The starting design is a nanobody that sits across a helical patch and the neighbouring strands of its target, an integrase DNA-binding domain-containing protein from Vibrionaceae.

Target: MSITDKQLRAIANSNSYDGPSELNDGEGLIAKISPKANITFQYRCRFNGANKRFRIGKYPTTTLKNARQIHKRMLELRKEGRNPEIALTGETEFVTLKDCVDY

Starting nanobody: QVKLQESGGGLVQPGESLTLSCAVSVRSLSRFSFGWYRQAPGKQREMVASIIGLILLLYLDSVKGRFTVSRDNTKNTVKLQMNSLKPEDTAIYYCNADNLLNVDGDPYWGQGTQVTVSS

Modelled complex:
């Protein structure tokens, strides 16, 4: 079930939150929600058997629309067989597309 | 601790250009995302341009083709080139930084620089 802007507004207007700590928007896009109702968008993925999480931004300055746009770009990196951590951070490793295809 | 300091704002005529700079005081820029946000009187702060990590660029639709965000890792600066400025671009512009791999932290903000495009 997709995240809605109405859900996020309701949560952000509160000073406390006792619901699920993560809401899923599909394909690894997550809204993580703290007990103080702070909302942070993340991309969660699996690459070479490891779980990875990347910060997208904090609601409401990062809107749901912005988060989905950024998520789409991160998903495209993974579909191209690129290591998302290397592609986003510039880590220098000897990793080629051939090495990633078997994943 | 990340400190951000903006510069380069000012008063210009429609159609003119400005370059904003953001000095970033960190040991290494490599794990940070940076952005420019703006807030006009009576409006909410909005994202103008962002660099997510090193390679993903995102722009507000109304500034695409006019504004360019870039980073210089050797000088620890993030820049916003603003071309073809319009009166609706008038706002306080803020530099922002997020640690891409620190998912629980708060974002960092500069104090802002005023850009005014005469009507």
């Amino acid at each position: 079930m997709s995240i809605t802007d109405k859900q996020l507004r309701a949560i952000a207007n509160s000073n406390s939150y006792d619901g699920p700590s993560e809401l899923n928007d599909g394909e690894g896009l997550i809204a993580k929600i703290s007990p103080k109702a702070n909302i942070t968008f993340q991309y969660r993925c699996r690459f070479n058997g490891a779980n990875k999480r990347f910060r997208i931004g904090k609601y409401p300055t990062t809107t749901l629309k912005n988060a989905r746009q950024i998520h789409k770009r991160m998903l495209e990196l993974r579909k191209e067989g690129r290591n998302p951590e290397i592609a986003l951070t510039g880590e220098t490793e000897f990793v080629t597309l051939k090495d990633c295809v078997d994943y | 601790q990340v400190k951000l300091q903006e510069s380069g704002g000012g008063l210009v005529q429609p159609g003119e250009s400005l370059t904003l700079s953001c000095a970033v005081s960190v040991r290494s820029l490599s794990r940070f995302s940076f952005g420019w946000y703006r807030q006009a009187p009576g409006k909410q702060r909005e994202m103008v341009a962002s660099i997510i990590g090193l390679i993903l660029l995102l722009y507000l639709d109304s500034v695409k083709g006019r504004f360019t965000v870039s980073r210089d890792n050797t000088k620890n600066t993030v820049k916003l080139q603003m071309n073809s400025l319009k009166p609706e671009d008038t706002a306080i512009y803020y530099c922002n930084a997020d640690n891409l791999l620190n998912v629980d932290g708060d974002p960092y903000w500069g104090q802002g620089t005023q850009v005014t495009v005469s009507s």

Numbering is sequential along each chain. The binder's CDR2 lays hydrophobic side chains against the target's helices around I70, M74 and L88. CDR3 hydrogen-bonds along the strand carrying target R55, with binder D98, D104 and D106 pairing with target R55, K32 and K58. All structures and binding effects here are computed, not measured, and may be mistaken.

The first step, L58F/D104R, makes predicted binding much weaker. Binder L58 lay against target Q69 and I70, and D104 formed a salt bridge with target K32; now the nanobody has no reliable placement. Arginine facing lysine could repel, but the two edits can't be separated.

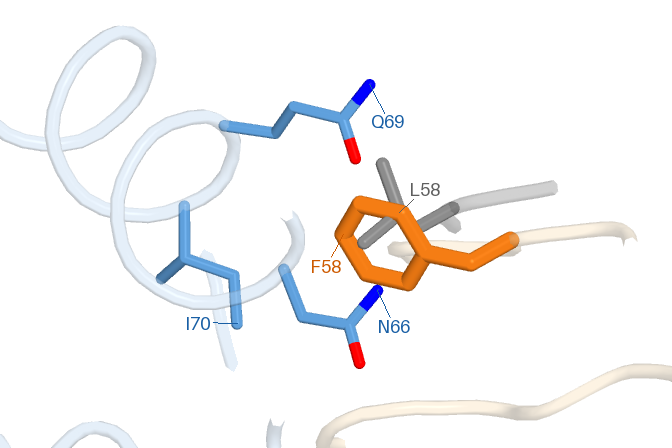
L58F near target N66, Q69 and I70, with the old side chain gray, the new one orange and target residues blue. Dashes in these pictures mark polar contacts in a single prediction; the text follows the consensus of the predictions, so the two can differ.

With S30E/L100K, predicted binding is also far weaker, and no dependable pose emerges. Binder S30 only grazed the target, whereas L100 nestled against target F54 and L88 and shared a backbone hydrogen bond with R55. A charge in that hydrophobic spot is a plausible cause, though E30 may contribute.

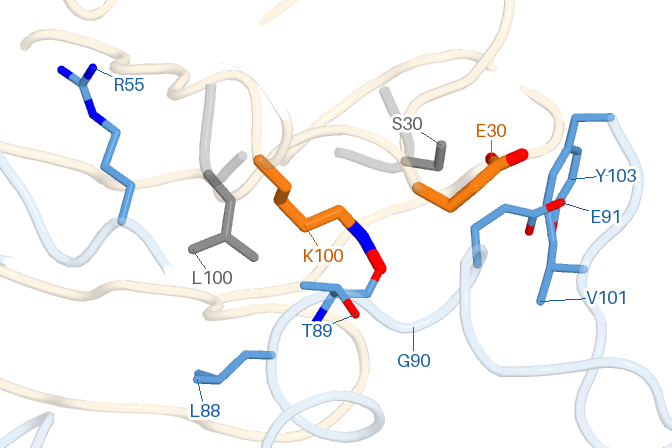
S30E/L100K with target R55, L88, T89 and E91.

L54R gives stronger predicted binding and becomes the working design. The CDR2 arginine keeps leucine's backbone hydrogen bond to target L88 and its contact with T89, and adds G90. A long side chain with a polar tip may suit this spot where helix gives way to loop.

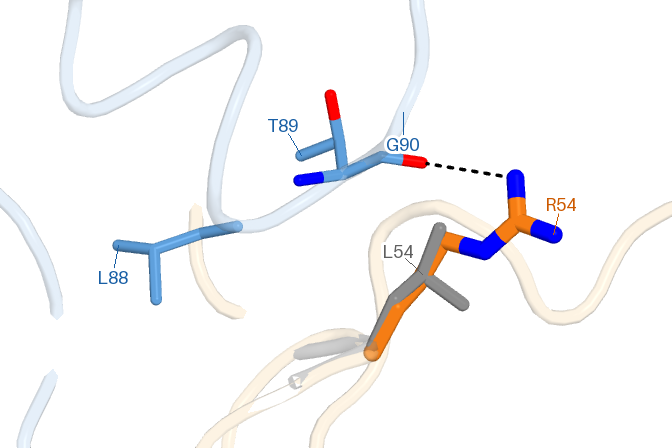
L54R beside target L88, T89 and G90.

Predicted binding is weaker after R31N, in CDR1. Asparagine gives up the salt bridge to target E91 and merely brushes F94. The pose shifts, and binder R54 trades its hold on target L88 and T89 for a salt bridge with E85. The E91 pairing probably helps position the nanobody.

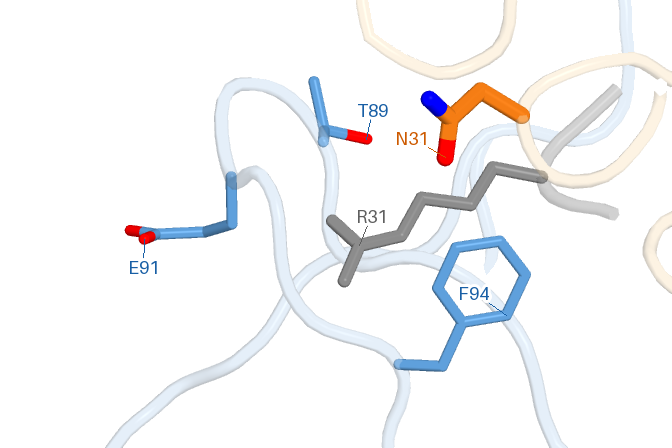
R31N with target T89, E91 and F94.

Next is L29F/V103P, which strengthens predicted binding and is carried forward. Binder position 29 has no lasting target contact either way. Proline at 103 loses target F54 but keeps Q42, R53, R55 and the backbone hydrogen bond to R55, while binder D104 gains a salt bridge with R53. Proline may stiffen CDR3 usefully, although F29 could act indirectly.

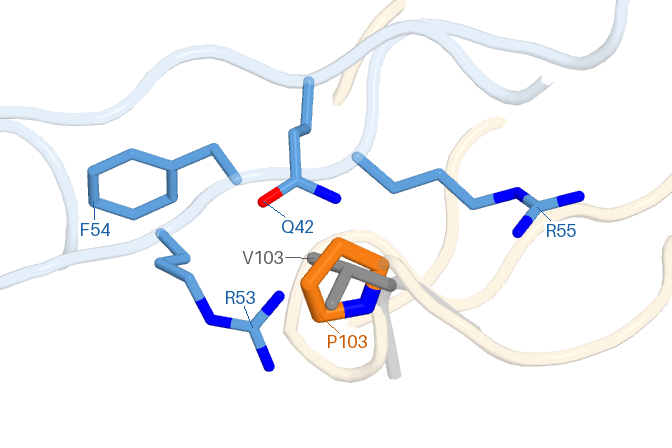
V103P against target Q42, R53, F54 and R55.

For I55Y/P103D, predicted binding is much weaker. Binder residue 55 leaves target L77, A87 and L88 for N83 and E85. D103 gains a salt bridge with target K32 and hydrogen bonds to T40 and Q42, but the pose moves and binder L56 and L100 lose target L88 and F54, respectively. The new polar contacts apparently can't make up for the disturbed packing.

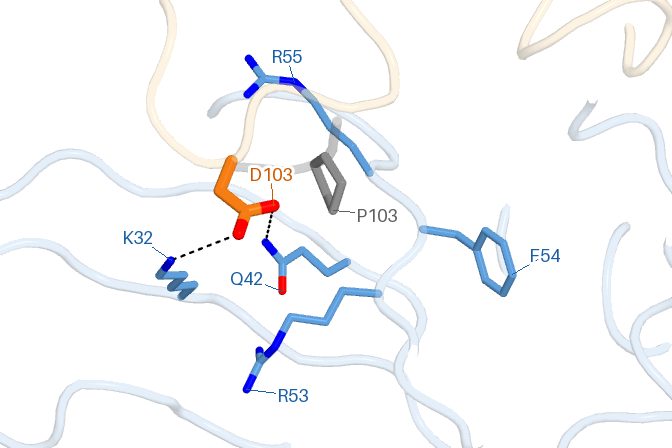
P103D among target K32, Q42, R53, F54 and R55.

N99Q/L100W leaves predicted binding far weaker. Binder position 99 hardly meets the target in either form. Tryptophan retains target F54 and the R55 backbone bond, but swaps L88 for M74, I86 and A87. Binder R54 loses target L88 and T89, and S30 loses a hydrogen bond to E91. The large ring may crowd this patch, though it isn't tested alone.

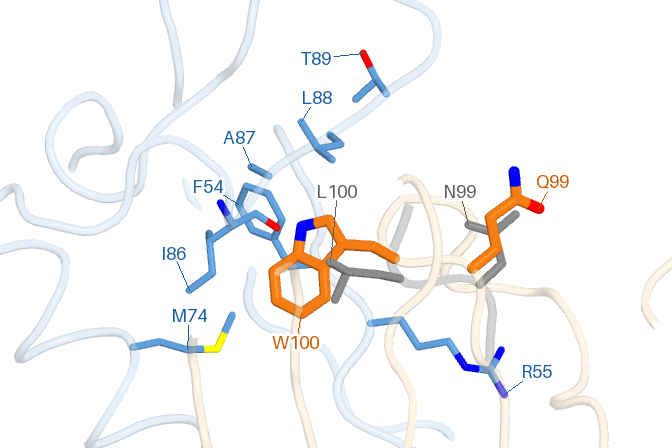
N99Q/L100W with target F54, R55, M74, I86, A87 and L88.

I52M alone makes predicted binding much weaker. The CDR2 methionine still touches target I70 and also reaches target I56, yet binder R54 and S30 lose the same contacts as in the previous step. A longer, unbranched side chain may disturb how CDR2 sits.

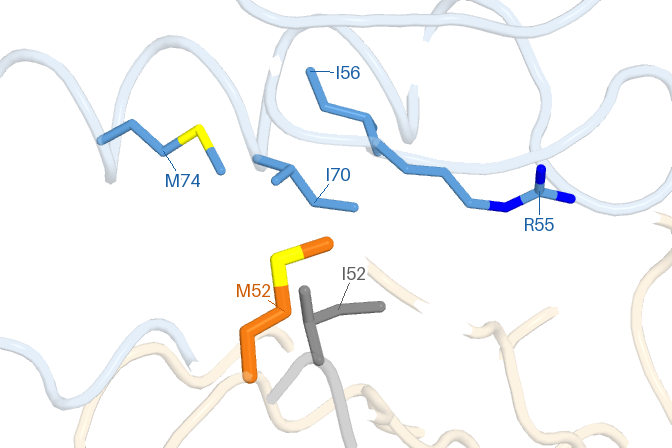
I52M near target R55, I56, I70 and M74.

The step to L58F/N102D weakens predicted binding. Leucine touched target N66, Q69 and I70, while phenylalanine keeps only Q69. Binder position 102 remains marginal, and D104 loses its bridge to target R53. The flat ring may fit the helix less well, but the paired edit leaves that uncertain.

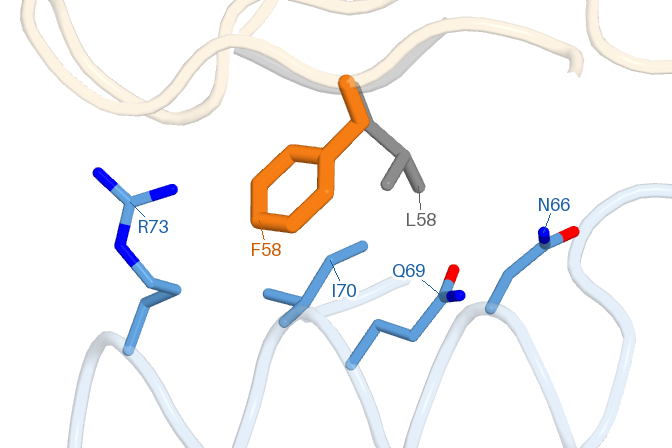
L58F along target N66, Q69, I70 and R73.

Predicted binding gets stronger with L56I, which joins the working design. Isoleucine keeps target R73 and L88 and adds M74, and binder R54 now leans against L88 too. Since the two side chains are isomers, the gain likely comes from shape.

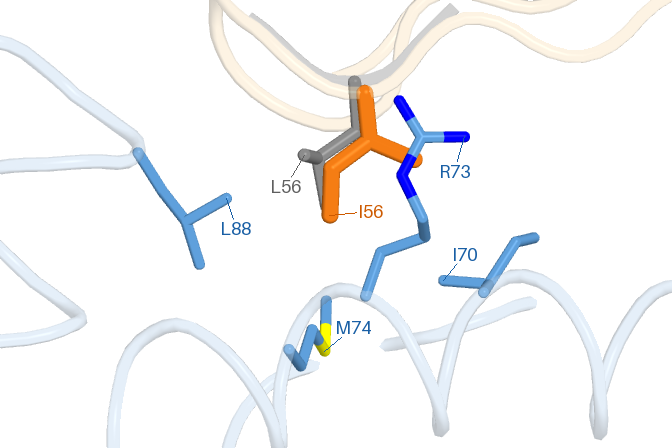
L56I among target I70, R73, M74 and L88.

I56F/D98N brings much weaker predicted binding. The ring exchanges target M74 for L77, and binder D98's salt bridge with target R55 becomes an ordinary hydrogen bond. Binder L58 and L100 also lose target N66 and F54, respectively. The extra bulk, the lost charge or both could be responsible.

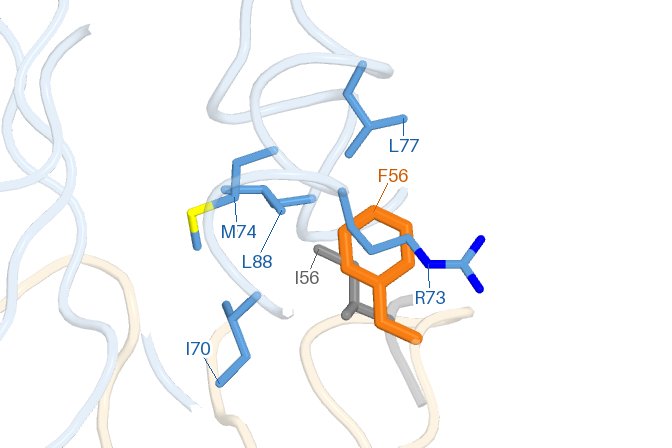
I56F with target R73, M74, L77 and L88.

I52M returns on the updated working design, and again predicted binding is far weaker. This time the pose shifts, and methionine leaves target I70 for M74 and P84. Binder R54 loses target L88 and G90, including its backbone hydrogen bond, which again suggests that position 52 helps seat CDR2.

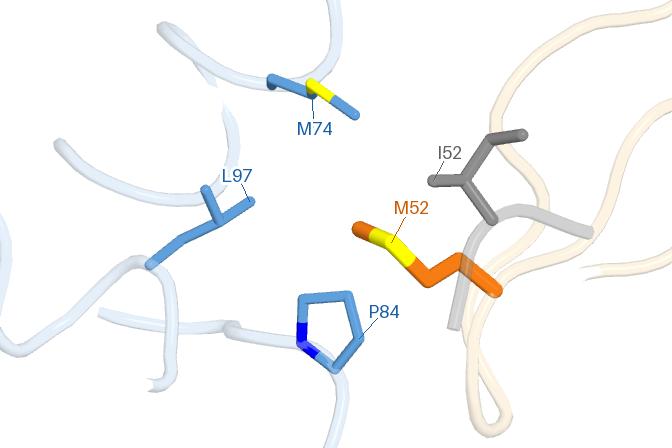
I52M near target M74, P84 and L97, with the old binder laid onto the new pose.

Under S33R/I56F, predicted binding is weaker. Binder S33 had no steady partner, whereas arginine hydrogen-bonds to the backbone of target I56 and touches I70. But binder F56 is left with only a backbone hydrogen bond to target R73, I52 loses I70, and R54 loses L88. The additions seem not to repay what CDR2 gives up.

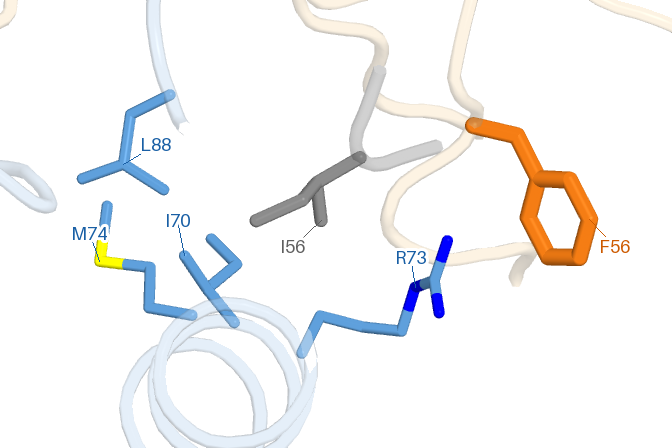
I56F near target I70, R73, M74 and L88.

N102D/P107G leaves predicted binding about the same, so it is not kept. Binder position 102 still only skims target R55, and glycine at 107 does likewise, having lost proline's contact with K58. Both CDR3 positions look peripheral.

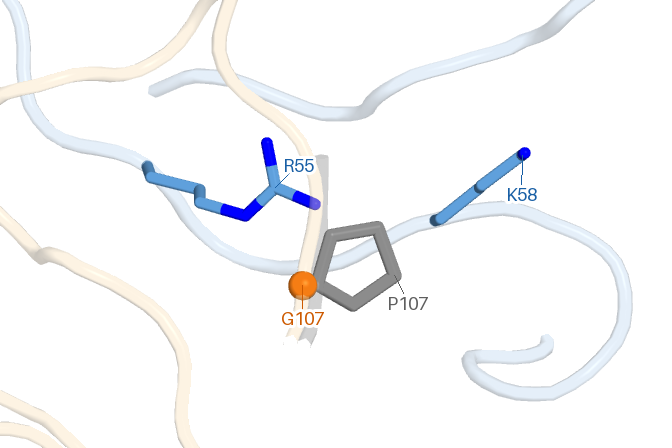
P107G near target R55 and K58.

Combining S33R/I52M produces weaker predicted binding. Binder R33 again reaches target I70 and the backbone of target I56, while M52 moves from I70 to M74. The pose changes, and binder S30 and R31 lose contacts with target E91. The predicted loss is smaller than with I52M alone, so R33 may partly compensate.

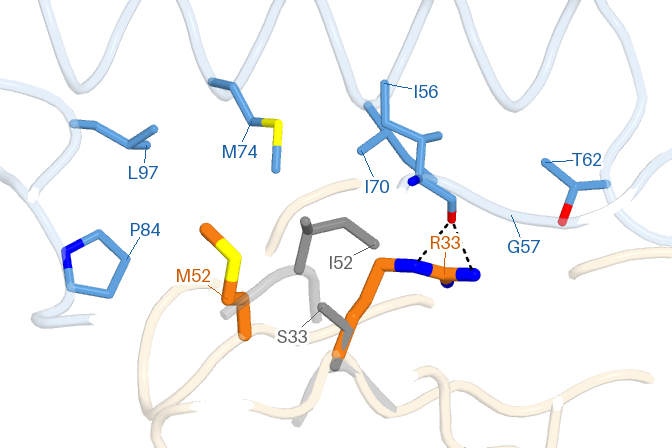
S33R/I52M with target I56, I70, M74 and P84, the old binder laid onto the new pose.

With I55D/P107G, predicted binding is stronger, and both edits are kept. Aspartate abandons target L77, A87 and L88 and just grazes R73, while G107 again gives up K58. Binder I56 swaps target L88 for L77, and binder R54 comes near the like-charged target R82. These contacts don't explain the gain. P107G appeared in a neutral pair earlier, which points toward I55D without isolating it.

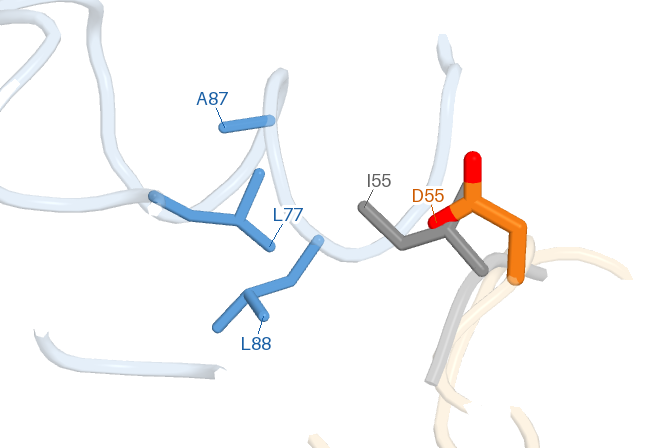
I55D near target L77, A87 and L88.

The best design overall carries L29F/L54R/I55D/L56I/V103P/P107G. Its modelled interface is confident, and its predicted binding is much stronger than the starting design's.

Final nanobody: QVKLQESGGGLVQPGESLTLSCAVSVRSFSRFSFGWYRQAPGKQREMVASIIGRDILLYLDSVKGRFTVSRDNTKNTVKLQMNSLKPEDTAIYYCNADNLLNPDGDGYWGQGTQVTVSS

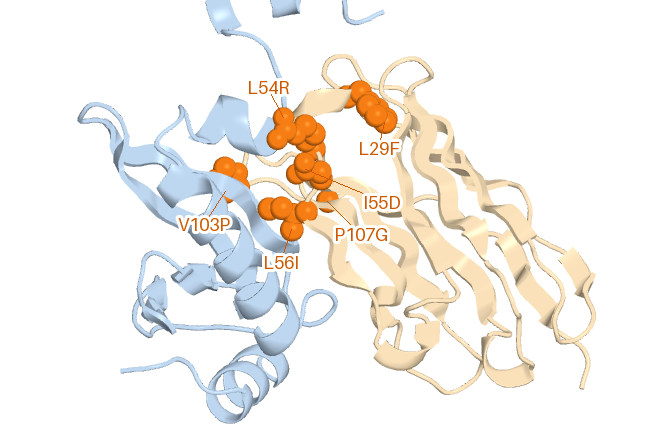
The whole final complex, with the target pale blue, the binder pale orange and side chains that differ from the start as orange spheres.

Against the target's helices, the predictions favor branched aliphatic side chains: binder I52 on I70, I56 on R73, M74 and L77, and L58 on N66, Q69 and I70. Arginine is preferred to leucine at binder 54, whose backbone bond to target L88 disappears in several designs predicted to be weaker. Binder 55 need not be hydrophobic.

Along the strands, the predictions favor binder L100 against target F54 and L88, with the backbones of L100, P103 and G105 bonded to target R55. The best design also pairs opposite charges: binder D98 with target R55, D104 with K32 and R53, and R31 with E91.

The clearest edits to avoid are I52M and R31N, each predicted to weaken binding on its own. Aromatic rings at binder 55, 56, 58 or 100, a charge at 100 or 103, and loss of the acid at 98 or 104 also look unfavorable, though each was seen only alongside another edit.